Mutations in a nanobody designed against a Deinococcus TfoX-domain protein

A valine on one helix of the target, a TfoX C-terminal domain-containing protein from Deinococcus, formed a small hydrophobic knob among glutamines and charged residues.

Target sequence: MSVPDSASVALLLNLGDKSARMLSSVGIHTVGELRAVGPVEAYQRLQVMGERPSLTLLWAMVAGLRGEHWNTLGHKEKLSLQRQLTTE

Starting nanobody (VHH): QVKLQQSGGGLVQPGGSLRLSCAASESIRRSSYMGWYRQAPGNQRELVATILSRGRILYADSVKGRFTISRDNAKNTVYLQMNNLEPGDTAVYYCNLKILDEGPQTQDYWGQGTQVTVSS

Predicted complex (target, then binder):
Amino acid sequence: MSVPDSASVALLLNLGDKSARMLSSVGIHTVGELRAVGPVEAYQRLQVMGERPSLTLLWAMVAGLRGEHWNTLGHKEKLSLQRQLTTE
Amino acid sequence: QVKLQQSGGGLVQPGGSLRLSCAASESIRRSSYMGWYRQAPGNQRELVATILSRGRILYADSVKGRFTISRDNAKNTVYLQMNNLEPGDTAVYYCNLKILDEGPQTQDYWGQGTQVTVSS
């Protein structure tokens, strides 16, 4: 059962109250807002706001938006996401 | 070691404009975020504007439409154009450089700070 875009990010698979509080600090409250900003940019916003997000949170957002557990993300995709964080 | 040299700032009346500059002491070959934070007395330092990797720009809601961040890569310099200044913009403004690596951590450098005072 997928979570609707209007729902709080706290209800998204892989995320909870702690993750939602951090995302709220960068203006992301709903699943739809997270989808629009995208997990990579959301992660970067957390970094510049001083939250020190883990890479697991990045995996959690990407997989959660697909309705999948974060631990099913493949190594190749994890590397691609990390490159997106550091690519100019 | 990278040093950030800030310039600009000062006293201005409400509605006025200022431009802040921040020059890095060397060319940054790795991906980085470069931007501005501010701290008013009694408050925590807060983000004002930053240029993320690949050129995405993030502004604090309180400054959107009034402030513009830009970067001159040839000069290793970031600018903050501040228009329509309000008394609530009074703060020490700090330039920040975050150098990214492949992990989640960043290597942070801070400028010396520049006072901006908006007073009638």
């Amino acid at each position: 059962m997928s979570v609707p875009d209007s729902a709080s990010v706290a209800l998204l698979l892989n995320l909870g109250d702690k993750s939602a509080r951090m995302l709220s600090s960068v203006g992301i409250h709903t699943v739809g807002e997270l989808r629009a900003v995208g997990p990579v940019e959301a992660y970067q916003r957390l970094q510049v706001m001083g939250e020190r997000p883990s890479l697991t949170l990045l995996w959690a957002m990407v997989a959660g938006l697909r309705g999948e557990h974060w631990n099913t993300l493949g190594h190749k995709e994890k590397l691609s996401l990390q490159r997106q964080l550091t690519t100019e | 070691q990278v040093k950030l040299q800030q310039s600009g700032g000062g006293l201005v009346q409400p509605g006025g404009s200022l431009r802040l500059s921040c020059a890095a002491s060397e060319s940054i070959r790795r991906s980085s975020y470069m931007g501005w934070y501010r701290q008013a007395p009694g408050n925590q330092r807060e983000l004002v504007a930053t240029i993320l990797s690949r050129g995405r720009i993030l502004y604090a809601d309180s400054v959107k439409g009034r402030f513009t961040i830009s970067r001159d890569n040839a000069k290793n310099t970031v600018y903050l154009q501040m228009n329509n200044l309000e008394p609530g913009d009074t703060a020490v403004y700090y330039c920040n450089l975050k150098i990214l690596d492949e992990g989640p951590q960043t290597q942070d450098y801070w400028g010396q700070g520049t006072q901006v005072t908006v007073s009638s």

All structures and outcomes came from computed models of the complex, and none was measured. Residues are numbered sequentially along each chain, without an antibody numbering scheme.

In the starting model, binder residues Y33, Y37, T50 and L52 surrounded that valine, V48, while binder R56 and L58 met target E41 and R45. All three binder loops, CDR1 to CDR3, also reached the target's C-terminal stretch, Q82 to E88. Each round began from the best design so far.

In round 1, S31→Y/K98→R was predicted to be very harmful. Binder S31 had hydrogen-bonded to target E88 and the T86 backbone, and binder K98 had grazed target Q47 and V48. The variant could not be placed reliably on the target, so its contacts were unknown and neither mutation could be singled out.

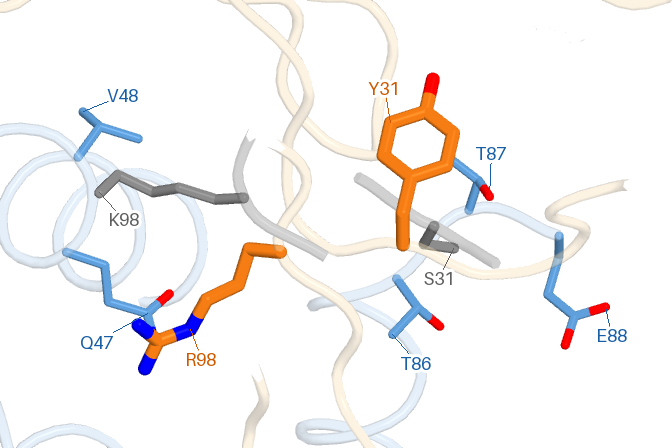
S31→Y/K98→R near target Q47, V48, T86 and E88, with old side chains in gray, new ones in orange and target residues in blue. These views use one predicted model apiece and draw its polar contacts as dashes; the description keeps to bonds found in a majority of the models.

Round 2, Y33→F/L100→F, gave a poorer predicted binder. Lacking the tyrosine hydroxyl, binder F33 still rested on target Q44 and V48 but lost the hydrogen bond to Q47. Binder L100 had lain against target T86, whereas F100 only brushed Q47 and L85. Either loss could have contributed.

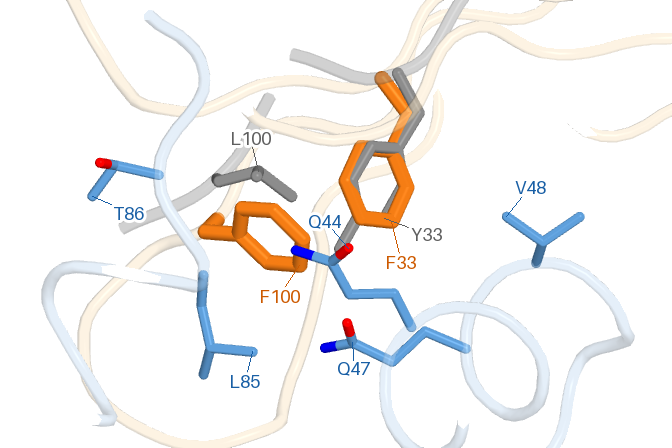
Y33→F/L100→F beside target Q44, Q47, V48, L85 and T86.

I99→L/P104→A, in round 3, was predicted to stabilize the complex and was carried forward. Binder position 99 had no lasting target contact before or after. A104 kept the proline's backbone hydrogen bond to target Q47 but lost its contact with L55. Alanine may have let CDR3 settle more freely, though the contacts did not explain the gain.

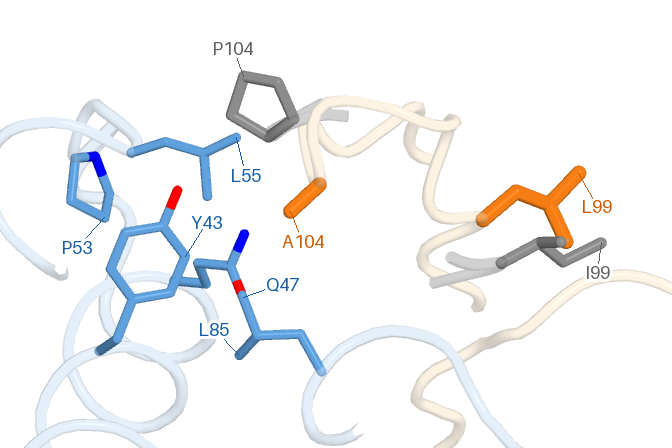
I99→L/P104→A with target Y43, Q47, P53, L55 and L85.

Round 4 introduced L58→D/K98→N, which was predicted to destabilize the complex severely. Binder L58 had leaned on target R45, and binder K98 now lay against target V48; the variant had no dependable binding orientation. Both replacements offered less hydrocarbon surface, and the aspartate may also have been repelled by target E41.

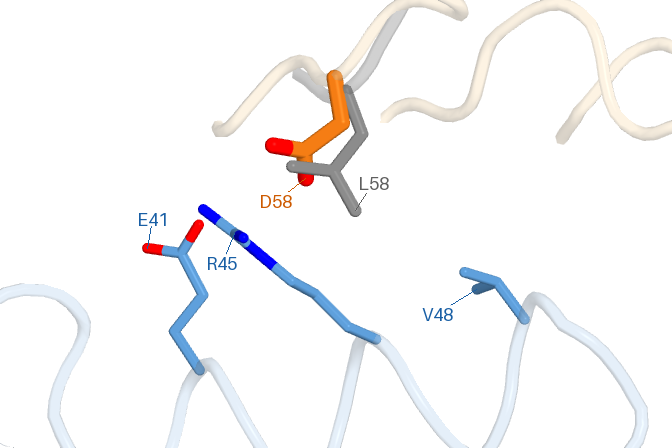
L58→D laid onto the earlier design's pose, near target E41, R45 and V48.

In round 5, S31→P/G103→L produced a better predicted binder and was kept. Binder S31 had hydrogen-bonded to the backbone of target T86 and T87, whereas P31 nestled against T86 and E88. L103, like the glycine, made only glancing contacts. Elsewhere, binder L47 reached target V48, and binder S53 lost its hydrogen bond to target Q44. Both mutations restrict backbone motion, which may have steadied their loops.

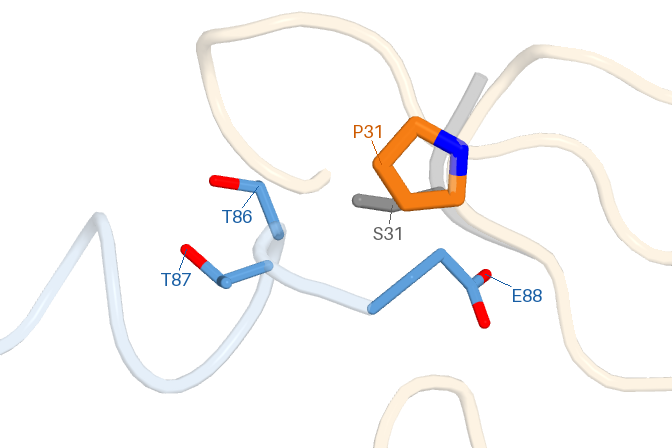
S31→P next to target T86, T87 and E88.

The round 6 pair, R54→K/L100→M, was predicted to be harmless but brought no gain and was dropped. Binder R54 had rested on target Q84, and binder L100 on target T86. Their replacements hardly met the target, suggesting that these contacts were dispensable when charge and hydrophobic character were preserved.

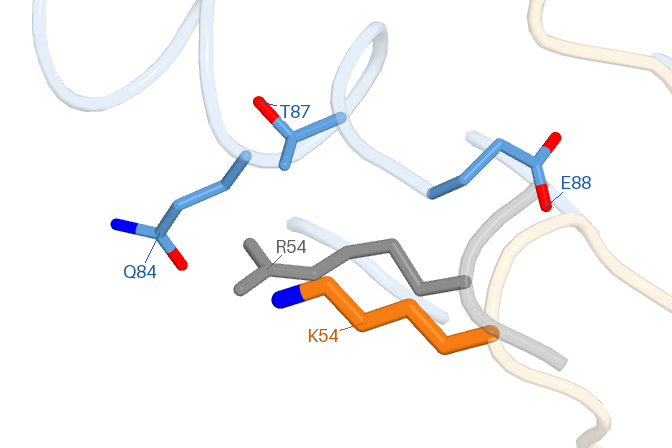
R54→K near target Q84, T87 and E88.

S53→T, tested alone in round 7, was predicted to be helpful and joined the best design so far. The binder's serine had been hydrogen-bonding to the backbone of target L85; threonine restored the bond to target Q44. Neighboring binder R54 moved from target Q84 to T87. Threonine's branched side chain has less freedom than serine's and may have held the hydroxyl toward the glutamine.

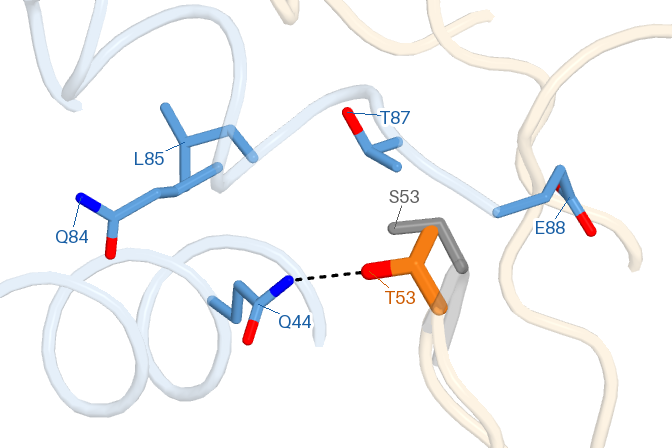
S53→T with target Q44, Q84, L85, T87 and E88.

Round 8, Y33→Q/T50→H, yielded a much poorer predicted binder. Binder Y33 had covered target Q44, Q47 and V48 and hydrogen-bonded to Q47, but glutamine only skimmed them. H50 still contacted target V48, as threonine had. Loss of the broad aromatic ring was the likelier cause, although the bulkier histidine could not be cleared.

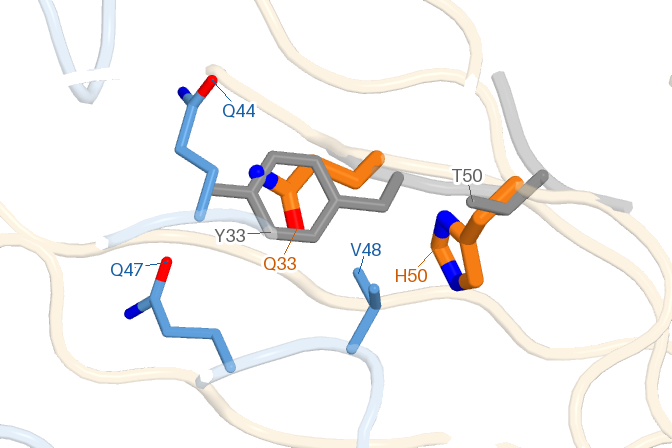
Y33→Q/T50→H beside target Q44, Q47 and V48.

With R54→Y/D101→H in round 9, predicted stability was essentially unchanged, and neither mutation was kept. Binder Y54 met target T87 more loosely than arginine had, and H101 lost the aspartate's faint contact with target T86. The nanobody shifted, and new hydrogen bonds from binder R56 to target Q44 and E88 may have offset contacts lost in CDR1.

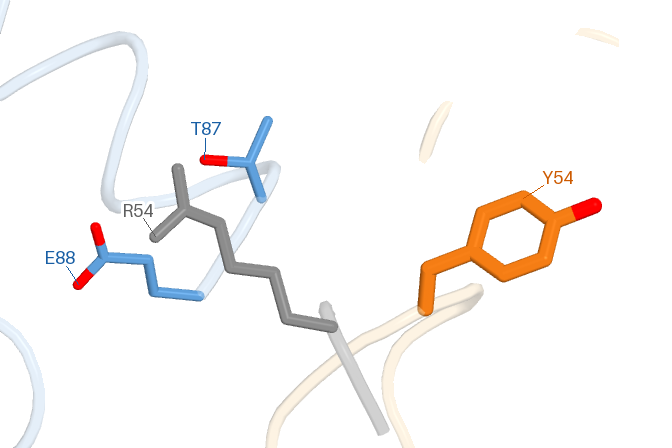
R54→Y next to target T87 and E88.

In round 10, L58→R/K98→Y was predicted to be highly harmful. Binder L58 had lightly touched target E41 and R45, as had binder K98 with target Q47 and V48, and the variant found no convincing placement. Arginine may have been repelled by target R45. Every variant with K98 replaced had now lacked a reliable orientation, hinting that the lysine mattered, but each carried a second mutation.

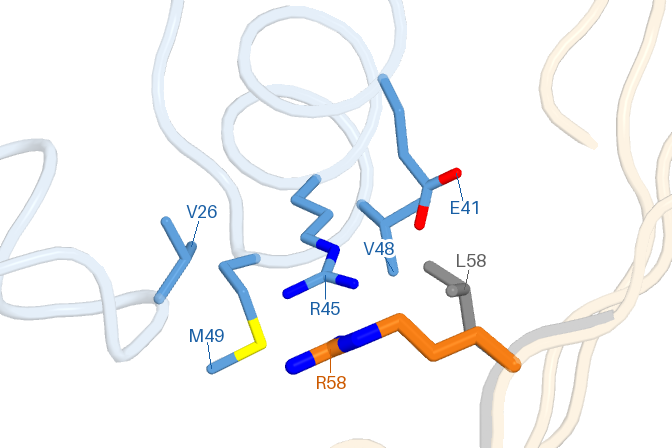
L58→R laid onto the earlier design's pose, with target E41, R45, V48 and M49.

L52→W/D101→S, in round 11, was predicted to destabilize the complex greatly. Binder W52 kept the leucine's contact with target Q44 and added E88, while position 101 stayed at the fringe of target T86. However, binder P31 and S32 lost their hold on E88, and T53 its hydrogen bond to Q44. The large indole probably crowded out these interactions.

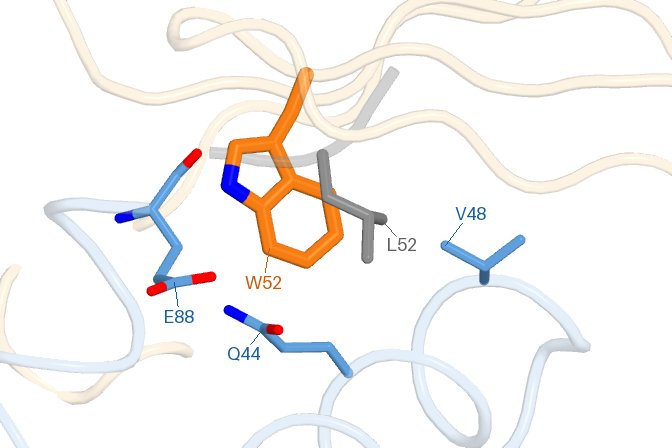
L52→W near target Q44, V48 and E88.

Round 12 combined P31→L/Y33→F and gave a far poorer predicted binder. Binder L31 added target T87 to the proline's contacts, but neighboring S32 lost its backbone hydrogen bond to target E88. F33 still covered target Q44, Q47 and V48 without bonding to Q47. As in round 2, the missing hydroxyl was a plausible cause, here perhaps compounded by a less constrained CDR1.

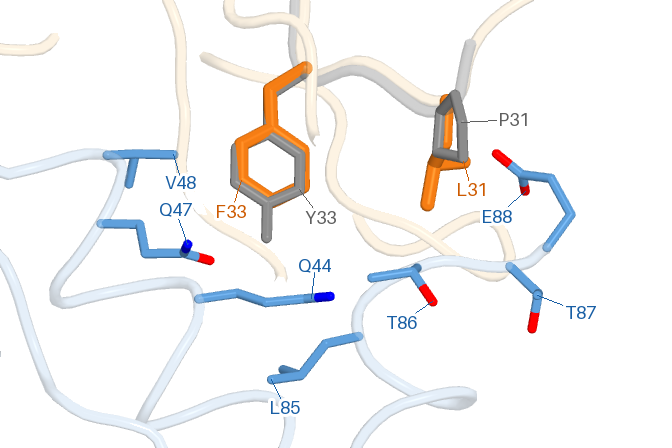
P31→L/Y33→F with target Q44, Q47, V48 and L85 to E88.

In round 13, the single mutation L58→E was predicted to be very harmful. Where the binder's leucine had brushed target E41 and R45, glutamate put a negative charge close to E41. Binder Y33 lost its hydrogen bond to target Q47 and its contact with Q44, and binder S32 its bond to target E88. Charge repulsion seemed to have disturbed the wider interface.

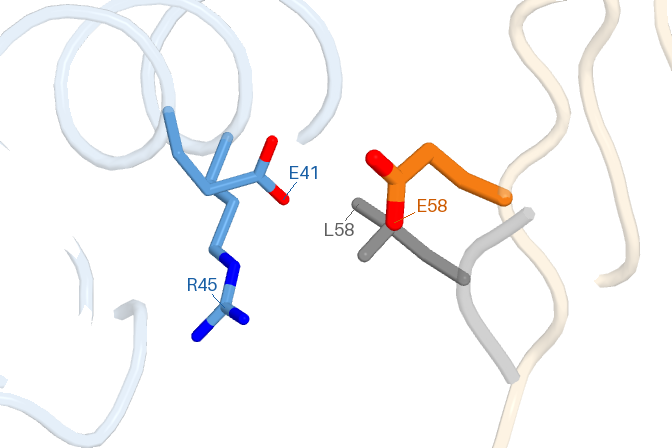
L58→E beside target E41 and R45.

P31→N/S32→N was predicted to destabilize the complex in round 14. Binder N31 stayed against target T86 and hydrogen-bonded to T87, which N32 only grazed. Both positions lost their contacts with target E88, including the backbone hydrogen bond from S32. The new bonds, and added contacts from binder T53, apparently did not compensate.

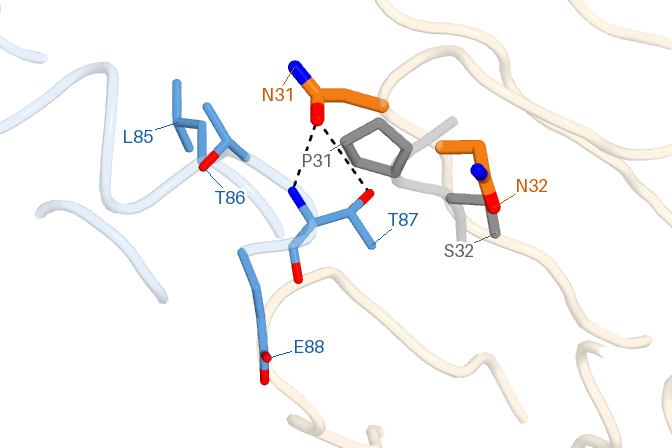
P31→N/S32→N near target L85, T86, T87 and E88.

Round 15, D101→N, was predicted to be harmless, with no benefit, and was not retained. Aspartate and asparagine alike scarcely reached target T86, so the charge at this binder position appeared to matter little.

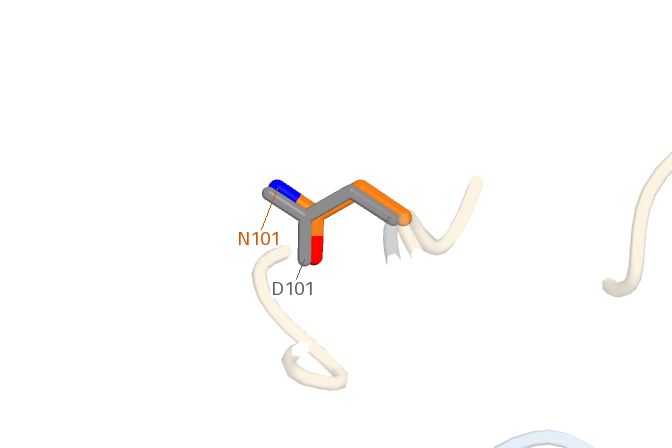
D101→N, with no target residue close enough to be drawn.

In round 16, M34→R/G55→D was predicted to be helpful and was adopted. Neither binder position made a persistent target contact before or after. Binder L52 gained contacts with target E41 and V48, binder L47 left V48, and binder R56 no longer sat near the like-charged target R45. The benefit was presumably indirect, perhaps through an adjustment of CDR2, and could not be assigned to either mutation.

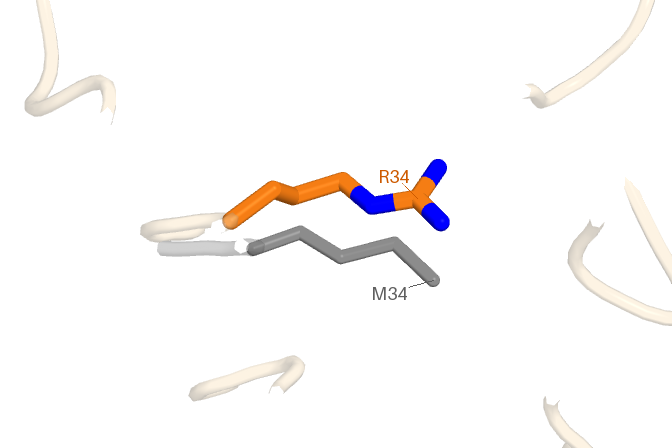
M34→R, with no target residue near enough to be shown.

The best design overall carried S31→P/M34→R/S53→T/G55→D/I99→L/G103→L/P104→A. It was a far better predicted binder than the starting nanobody, and its interface was modelled with confidence.

Final sequence: QVKLQQSGGGLVQPGGSLRLSCAASESIRRPSYRGWYRQAPGNQRELVATILTRDRILYADSVKGRFTISRDNAKNTVYLQMNNLEPGDTAVYYCNLKLLDELAQTQDYWGQGTQVTVSS

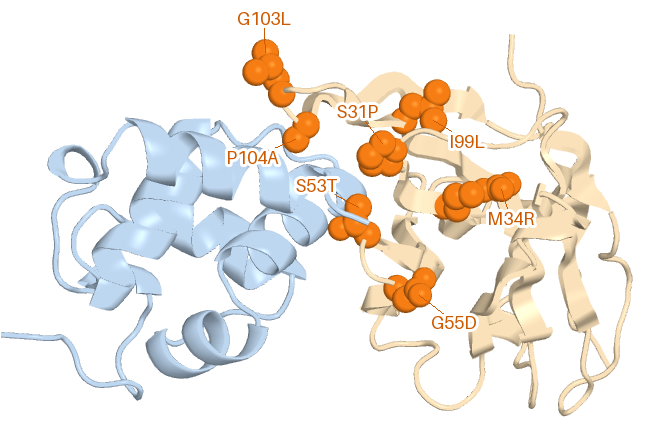
The whole final complex, with the target in pale blue, the binder in pale orange and side chains that differ from the start as orange spheres.

Overall, the predictions favored a binder that enclosed target V48 and hydrogen-bonded to the glutamines beside it. Tyrosine at binder position 33 supplied both a ring and a hydroxyl for target Q47, and threonine at 53 bonded to target Q44. Binder Y37 bonded to the V48 backbone, while T50, L52 and K98 closed around the valine and L47 met target M49. Binder R56 formed a salt bridge with target E41, and uncharged leucine suited position 58, near E41 and R45. Along the target's C-terminal stretch, the favored design set binder P31 against T86 and E88, and it used the CDR3 backbone to bond to target Q82 and Q47. Binder positions 54 and 101 tolerated some variation.

The predictions most directly disfavored a negative charge at binder position 58. On the weaker evidence of paired mutations, they also argued against arginine there, bulky side chains at 31, 50 or 52, replacing K98, and removing the ring or hydroxyl of Y33.